An arginine on one of the target's helices is the landmark of this site: in the starting model it pairs with a glutamate from one binder helix while a tryptophan from another rests against it. The target is an antitoxin Xre/MbcA/ParS-like toxin-binding domain-containing protein from Pseudomonadota, and the binder is a helical minibinder of 77 residues. Every structure and every effect on binding here comes from computation, not experiment.

Target sequence: MQFATVQPVLARSDLPVITDEEAAALARTTVNLFRGWELTDAEARTLLGDMAQRTWARWKTGDIGRIDRDLRARMAILMGIHKALRYLFADPARGYAWIRKPNAAFAGRSALDVMLRGEITDLIDLRAYLDAERGAW

Starting binder: SKEIEKAAEKIKKELQEVEESLEKGGDLDKIEKSLKEIEKKIEELAKKAAEKKESKIRILYLFWIELEVLLYWRRKQ

Co-folded model of the target and the binder:
Amino acid sequence: MQFATVQPVLARSDLPVITDEEAAALARTTVNLFRGWELTDAEARTLLGDMAQRTWARWKTGDIGRIDRDLRARMAILMGIHKALRYLFADPARGYAWIRKPNAAFAGRSALDVMLRGEITDLIDLRAYLDAERGAW
Amino acid sequence: SKEIEKAAEKIKKELQEVEESLEKGGDLDKIEKSLKEIEKKIEELAKKAAEKKESKIRILYLFWIELEVLLYWRRKQ
């Protein structure tokens, strides 16, 4: 419903600086989150900005290399999406399942369908939608 | 800041204890309760740090999320 209120791309510069240590932690946590969401490898790679198949395979084994700024930002937004879902759904299983449910706010598509468009702005839009559903500031 | 570092280290140790309990097949209800209590501690620490050095606190949240996802998987099985 509230995708239209998402701030422009320039507002993404408000994201905190993510250190190398935090980026490594983000990568490990993202792999686990994607297992919880039961994403296929292709879906996971798309959400991470068309990550190379070989790079994703290495991440799944814990072999995390350097992480560029765009990828750090994507992962931070994905963690925010998960945090919002934990807040909205008292039953964690409902939060994990929600990303695949058709949603009128997305023209009948699921949140996962929105994220699979592959742009960071799609992740930002979804995060903004969830923030509005929480009534969060 | 030394107080914030000490609190963060204590929280990290509590998360490590939860991780160990998950690895050993511990009581999932007790683990869930511990994670909820730890989440509150992380949130209070974040308020005290104000803008501070949120990187260390964000790393604690990431560790917390990792364990919450593992708990979810253990309950699903």
């Amino acid at each position: 419903m509230q995708f239209a209120t998402v701030q422009p791309v320039l507002a993404r510069s408000d994201l905190p600086v993510i250190t190398d240590e935090e980026a490594a932690a983000l990568a490990r946590t993202t792999v686990n989150l994607f297992r919880g969401w039961e994403l296929t490898d292709a879906e996971a790679r798309t959400l991470l900005g068309d990550m190379a198949q070989r790079t994703w395979a290495r991440w799944k084994t814990g072999d995390i290399g350097r992480i560029d700024r765009d990828l750090r930002a994507r992962m931070a937004i994905l963690m925010g999406i998960h945090k919002a879902l934990r807040y909205l759904f008292a039953d964690p299983a409902r939060g994990y399942a929600w990303i695949r449910k058709p949603n009128a706010a997305f023209a009948g598509r699921s949140a996962l369908d929105v994220m699979l468009r592959g742009e960071i702005t799609d992740l930002i839009d979804l995060r903004a939608y969830l923030d509005a559903e929480r009534g969060a500031w | 800041s030394k107080e914030i570092e000490k609190a963060a280290e204590k929280i990290k140790k509590e998360l490590q204890e939860v991780e160990e309990s998950l690895e050993k097949g511990g009581d999932l209800d007790k683990i869930e309760k511990s994670l909820k209590e730890i989440e509150k501690k992380i949130e209070e620490l974040a308020k005290k740090a104000a803008e501070k050095k949120e990187s260390k606190i964000r790393i604690l949240y990431l560790f917390w999320i990792e364990l919450e996802v593992l708990l979810y998987w253990r309950r699903k099985q």

The binder's third helix makes most of the initial contact, while Glu39 reaches from its second helix to that target arginine, Arg86. Each variant is built on the best design so far, the incumbent, and compared with it.

## Variant 1: L62I

A quick check on L62I: predicted gain, loss, or wash?

Result: A loss. Leu62, midway along the binder's third helix, nestles among target Ala25, Leu26, Thr29 and Met79, and its backbone hydrogen-bonds to Thr29. Isoleucine keeps only Ala25 and Leu26. Branching closer to the backbone, it probably cannot fill the same space, and new salt bridges elsewhere do not compensate.

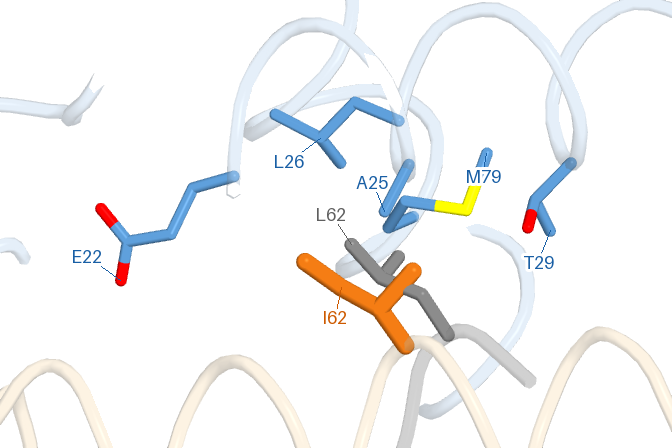
L62I, with the old side chain in gray, the new one in orange, and target Glu22, Ala25, Leu26, Thr29 and Met79 in blue. The close-ups each come from a single predicted structure, whose polar contacts are dashed; some don't hold up in repeat predictions, and the text doesn't count them.

## Variant 2: I59Y

Does I59Y raise predicted binding?

Result: It doesn't; it lowers it sharply. Binder Ile59, a turn earlier, lies against target Glu21 and Glu22. The tyrosine variant cannot be placed reliably on the target, so its contacts are unknown. The ring may simply be too bulky here.

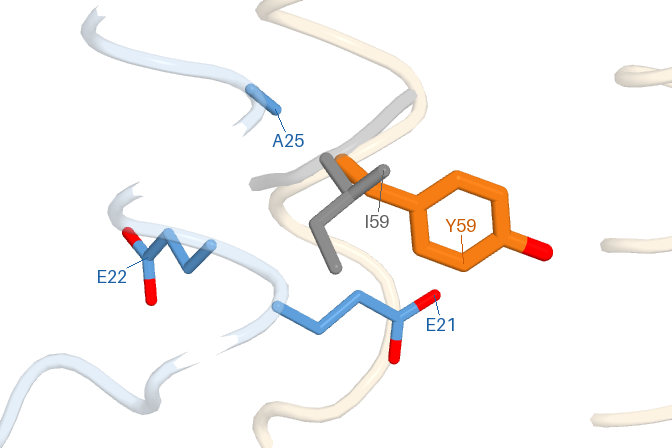
I59Y laid onto the earlier design's pose, beside target Glu21, Glu22 and Ala25.

## Variant 3: E66A

For modelled binding, is E66A an upgrade or a downgrade?

Result: A large downgrade. Glu66, on the binder's third helix, hydrogen-bonds to target Asn32, whereas alanine only rests against target Thr29. The binder shifts, and its salt bridges rearrange. The polar side chain seems to help hold the helix in position.

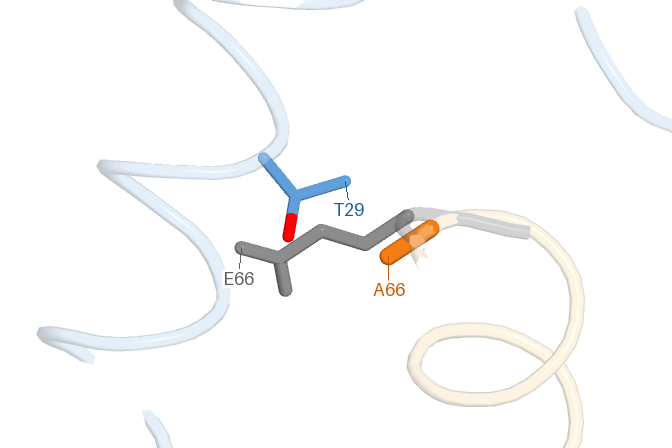
E66A near target Thr29, with the old binder laid onto the new pose.

## Variant 4: E66M

Is E66M a computed gain, loss, or wash?

Result: A heavy loss. Methionine roughly matches glutamate in length but has no carboxylate to offer target Asn32, and no dependable bound arrangement emerges. Length alone appears insufficient here.

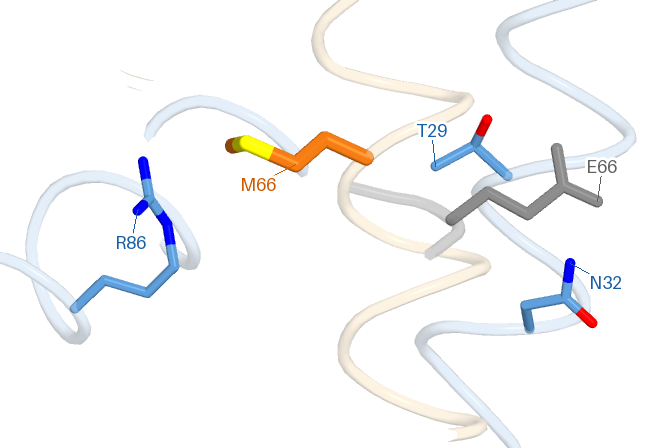
E66M laid onto the earlier design's pose, with target Thr29, Asn32 and Arg86.

## Variant 5: W73E

Is W73E expected to strengthen binding?

Result: It is. Trp73, near the binder's C-terminus, lies across target Arg35, Gly36 and Glu38. Glutamate keeps only the contact with Arg35 but adds a salt bridge to it, suggesting that matching this charge is worth more than broad coverage. Binder Tyr61 also gains a hydrogen bond to target Arg86. This variant becomes the incumbent.

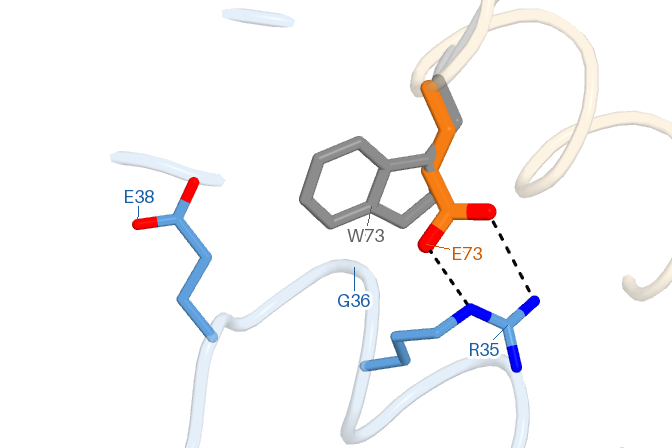
W73E beside target Arg35, Gly36 and Glu38.

## Variant 6: E66D

Does E66D upgrade or downgrade predicted binding?

Result: It upgrades it. In the incumbent, binder Glu66 only grazes target Thr29 and Asn32. Aspartate, one carbon shorter, hydrogen-bonds to them, sits against Thr29 and forms a salt bridge with target Arg28. The shorter side chain apparently puts the same charge in a better place. Binder Glu43 also picks up a hydrogen bond to target Tyr87, and the swap is carried forward with W73E.

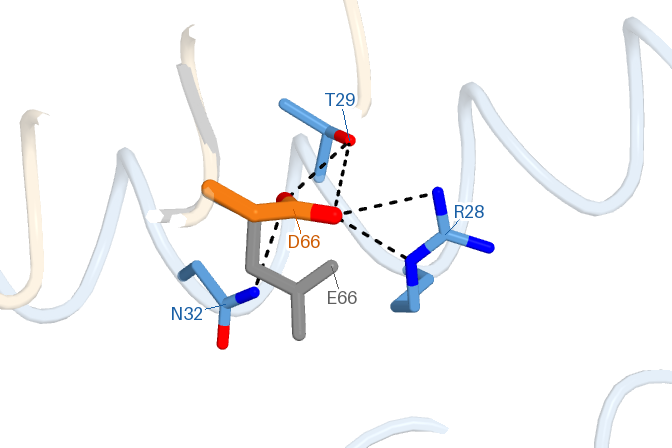
E66D among target Arg28, Thr29 and Asn32.

## Variant 7: S55A

What is the prediction for S55A: gain, loss, or wash?

Result: A loss. Ser55, near the start of the binder's third helix, hydrogen-bonds to target Thr19 in the starting design and to target Glu22 in the incumbent. Alanine hardly reaches Glu22. The missing hydroxyl is the likely cost, even though binder Arg58 gains a hydrogen bond to the backbone of target Val17.

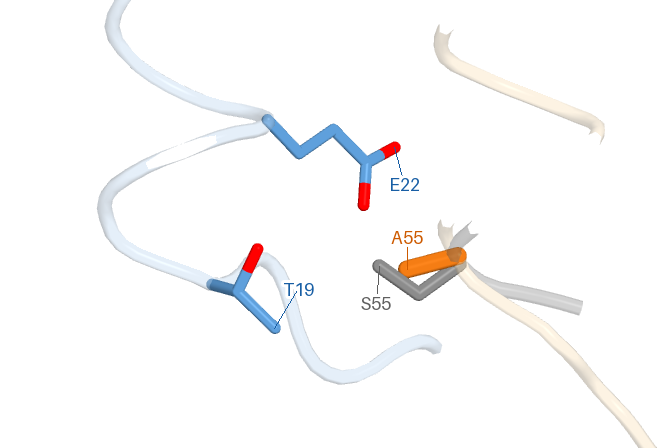
S55A with target Thr19 and Glu22.

## Variant 8: Y61F

Does Y61F improve computed binding?

Result: It doesn't; it weakens it. Either ring at binder position 61 leans on target Lys83, so the direct contact does not explain the drop. Target Arg86, however, trades its salt bridge with binder Glu39 for one with binder Glu68. The tyrosine hydroxyl may help organize the polar groups around that arginine.

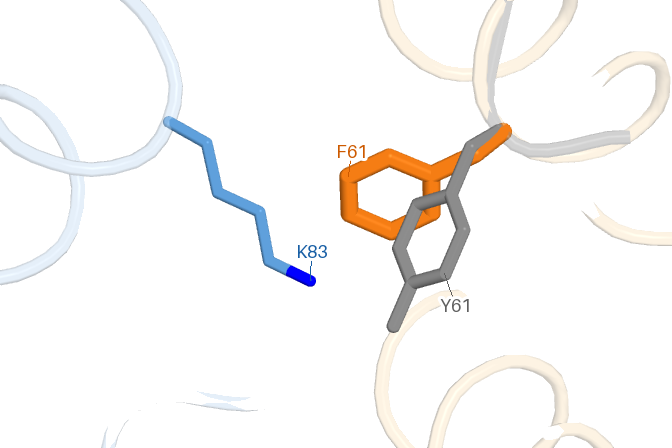
Y61F next to target Lys83.

## Variant 9: F63L

For expected binding, is F63L an upgrade or a downgrade?

Result: A downgrade. Binder Phe63 sits at the rim of the interface and just brushes target Arg28, while leucine makes no lasting contact with the target. So small a difference leaves the outcome largely unexplained.

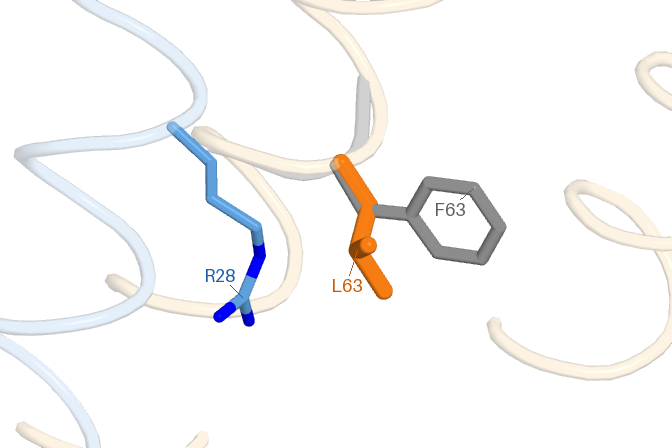
F63L near target Arg28.

## Variant 10: V69T

A quick check on V69T: modelled gain, loss, or wash?

Result: A large loss. Binder Val69 fits against target Asn32 and Leu33. Threonine has a similar shape and adds a hydrogen bond to target Tyr96, but loses Leu33. The salt bridge from binder Asp66 to target Arg28 also goes. This spot seems to need a nonpolar surface more than another hydrogen bond.

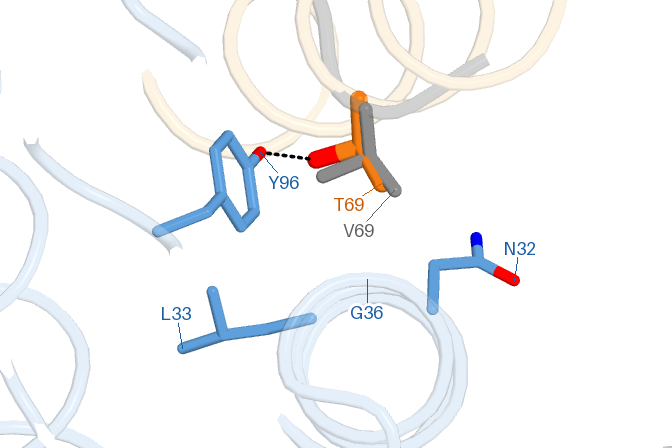
V69T with target Asn32, Leu33, Gly36 and Tyr96.

## Variant 11: W64G

Does W64G raise predicted affinity?

Result: It doesn't; it lowers it greatly. Binder Trp64 rests against target Arg86, and glycine has no side chain to replace it. Binder Glu68 also loses its hold on target Tyr96, as does binder Glu43 on target Tyr87. Both the missing ring and glycine's tendency to loosen helices could contribute.

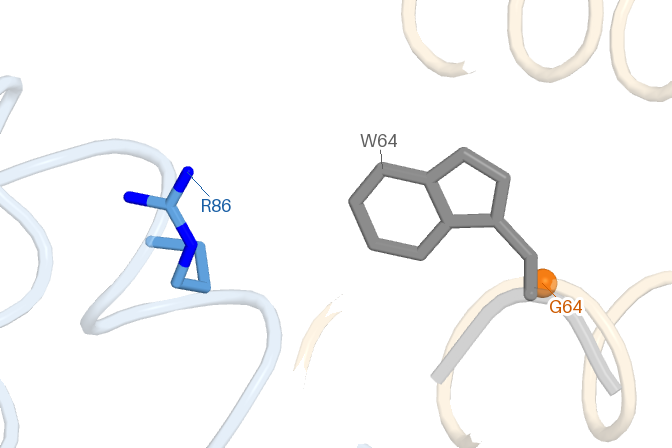
W64G beside target Arg86.

## Variant 12: D66S

For computed binding, is D66S a step up or a step down?

Result: A long step down. Serine gives up binder Asp66's salt bridge to target Arg28 and its hydrogen bonds to target Thr29 and Asn32, which it merely skims. The bridge from binder Glu73 to target Arg35 disappears too. A small hydroxyl seems a poor substitute for the carboxylate.

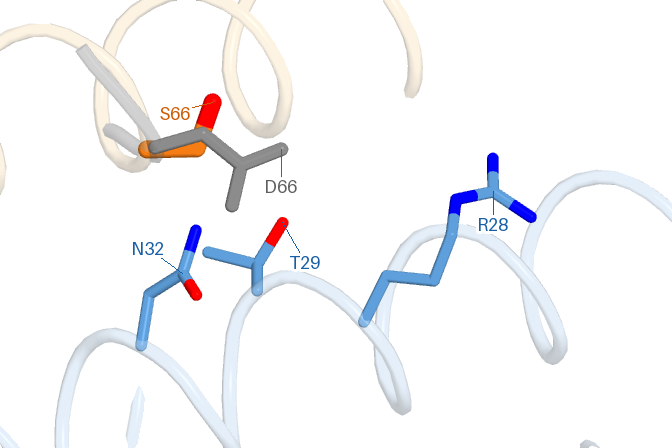
D66S with target Arg28, Thr29 and Asn32.

## Variant 13: I59R

Is I59R a predicted gain, loss, or wash?

Result: A large loss. Arginine forms a salt bridge with target Glu21 and, like isoleucine, lies against target Glu22. Elsewhere, though, binder Glu39, Glu43 and Leu62 lose their polar links to target Arg86, Tyr87 and Thr29, respectively. Together with I59Y, this suggests that the position suits a compact nonpolar side chain despite its acidic neighbors.

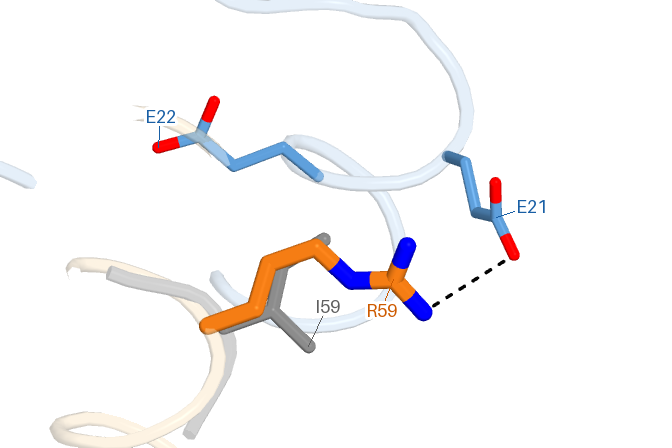
I59R beside target Glu21 and Glu22.

## Variant 14: D66N

Does D66N strengthen modelled binding?

Result: It doesn't; it weakens it. Asparagine has nearly aspartate's shape but no charge. It keeps the hydrogen bond to target Asn32 and loses the links to target Arg28 and Thr29. That points to a role for the charge, and the surviving bond may be why asparagine costs less than serine.

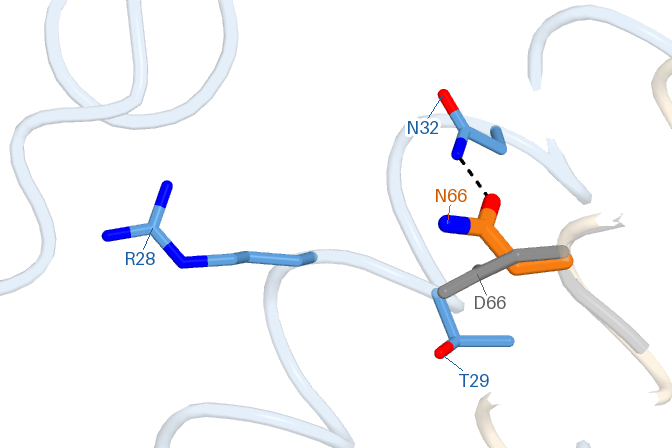
D66N among target Arg28, Thr29 and Asn32.

## Variant 15: E54Q

For predicted binding, is E54Q an upgrade or a downgrade?

Result: An upgrade. Position 54 lies early in the binder's third helix, where neither glutamate nor glutamine touches the target consistently, so contacts do not explain the gain. Removing a negative charge might ease longer-range repulsion from the acidic patch around target Glu22, but that is conjecture. The swap joins W73E and E66D in the incumbent.

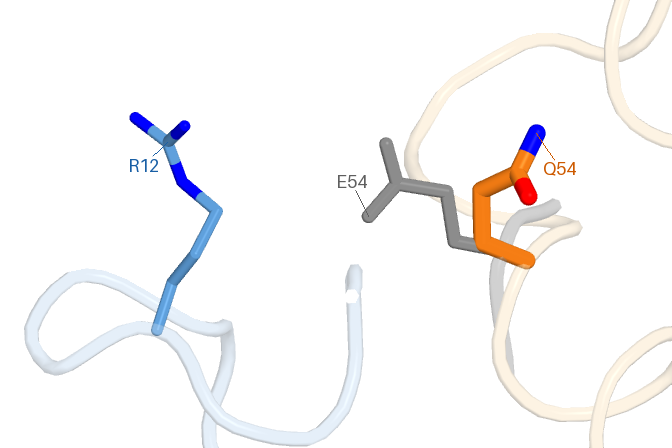
E54Q shown with target Arg12.

## Variant 16: F63M

How does F63M come out in the prediction: gain, loss, or wash?

Result: A wash. Methionine gives up binder Phe63's glancing contact with target Arg28 at no evident cost. Leucine loses the same contact and fares worse, so that contact is unlikely to be what separates them. The incumbent keeps phenylalanine.

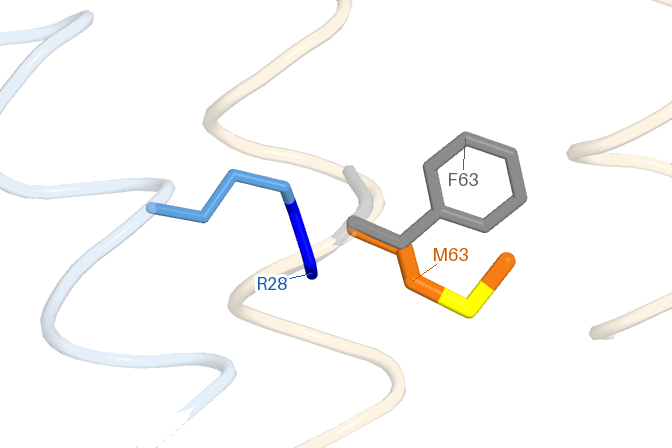
F63M near target Arg28.

## Variant 17: E39R

Does E39R raise computed binding?

Result: It doesn't; predicted binding is about flat. Reversing this charge on the binder's second helix removes its salt bridge to target Arg86, and the new arginine only skims target Arg86 and Tyr87. Binder Tyr61 and Trp64 also lose contact with Arg86, but binder Glu68 forms a salt bridge to it, which may compensate. The incumbent keeps Glu39.

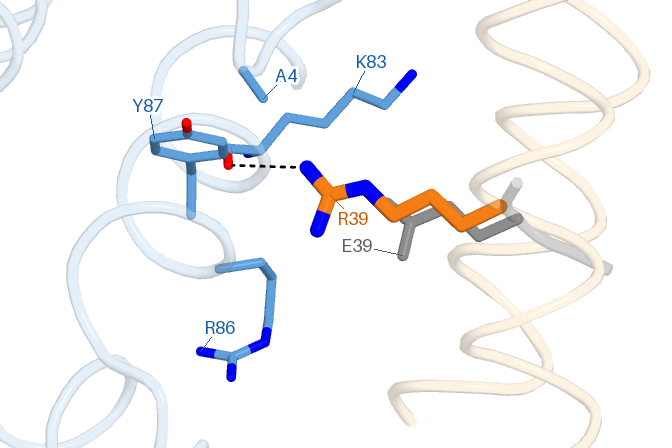
E39R with target Ala4, Lys83, Arg86 and Tyr87.

## What the target asks of a binder

The best design overall is E54Q+E66D+W73E. It is predicted to bind far better than the starting design, and its interface is modelled with confidence.

Final binder: SKEIEKAAEKIKKELQEVEESLEKGGDLDKIEKSLKEIEKKIEELAKKAAEKKQSKIRILYLFWIDLEVLLYERRKQ

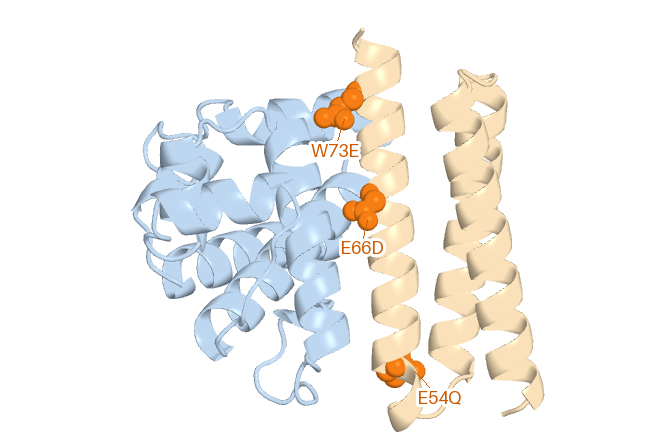
The whole final complex, with the target in pale blue, the binder in pale orange and the side chains of E54Q+E66D+W73E as orange spheres.

The predictions favor a helix with a closely fitted nonpolar stripe. Binder Ile59 lies on target Glu21, Glu22 and Ala25, binder Leu62 reaches to target Met79, and binder Val69 meets target Asn32 and Leu33. Binder Trp64 and Tyr61 supply aromatic rings beside target Arg86 and Lys83. Binder Ile65 and Tyr72 extend the packing, though no swap tests them.

Around that stripe, the predictions favor well-placed polar groups: a short acid at binder position 66 for target Arg28, Thr29 and Asn32, glutamate at 73 for target Arg35, and serine at 55 for target Glu22. Binder Arg58, Glu68 and Lys76 add polar contacts that remain untested. Glutamine is preferred to glutamate at binder position 54 for reasons the contacts do not show, while 39 tolerates arginine and 63 tolerates methionine but not leucine.

The binder changes to avoid, by these predictions, are a bulky or charged residue at 59, isoleucine at 62, glycine at 64, a neutral residue at 66, a hydroxyl added at 69, and a hydroxyl removed at 55 or 61. A new salt bridge or hydrogen bond is not expected to help if it disturbs the fit around it.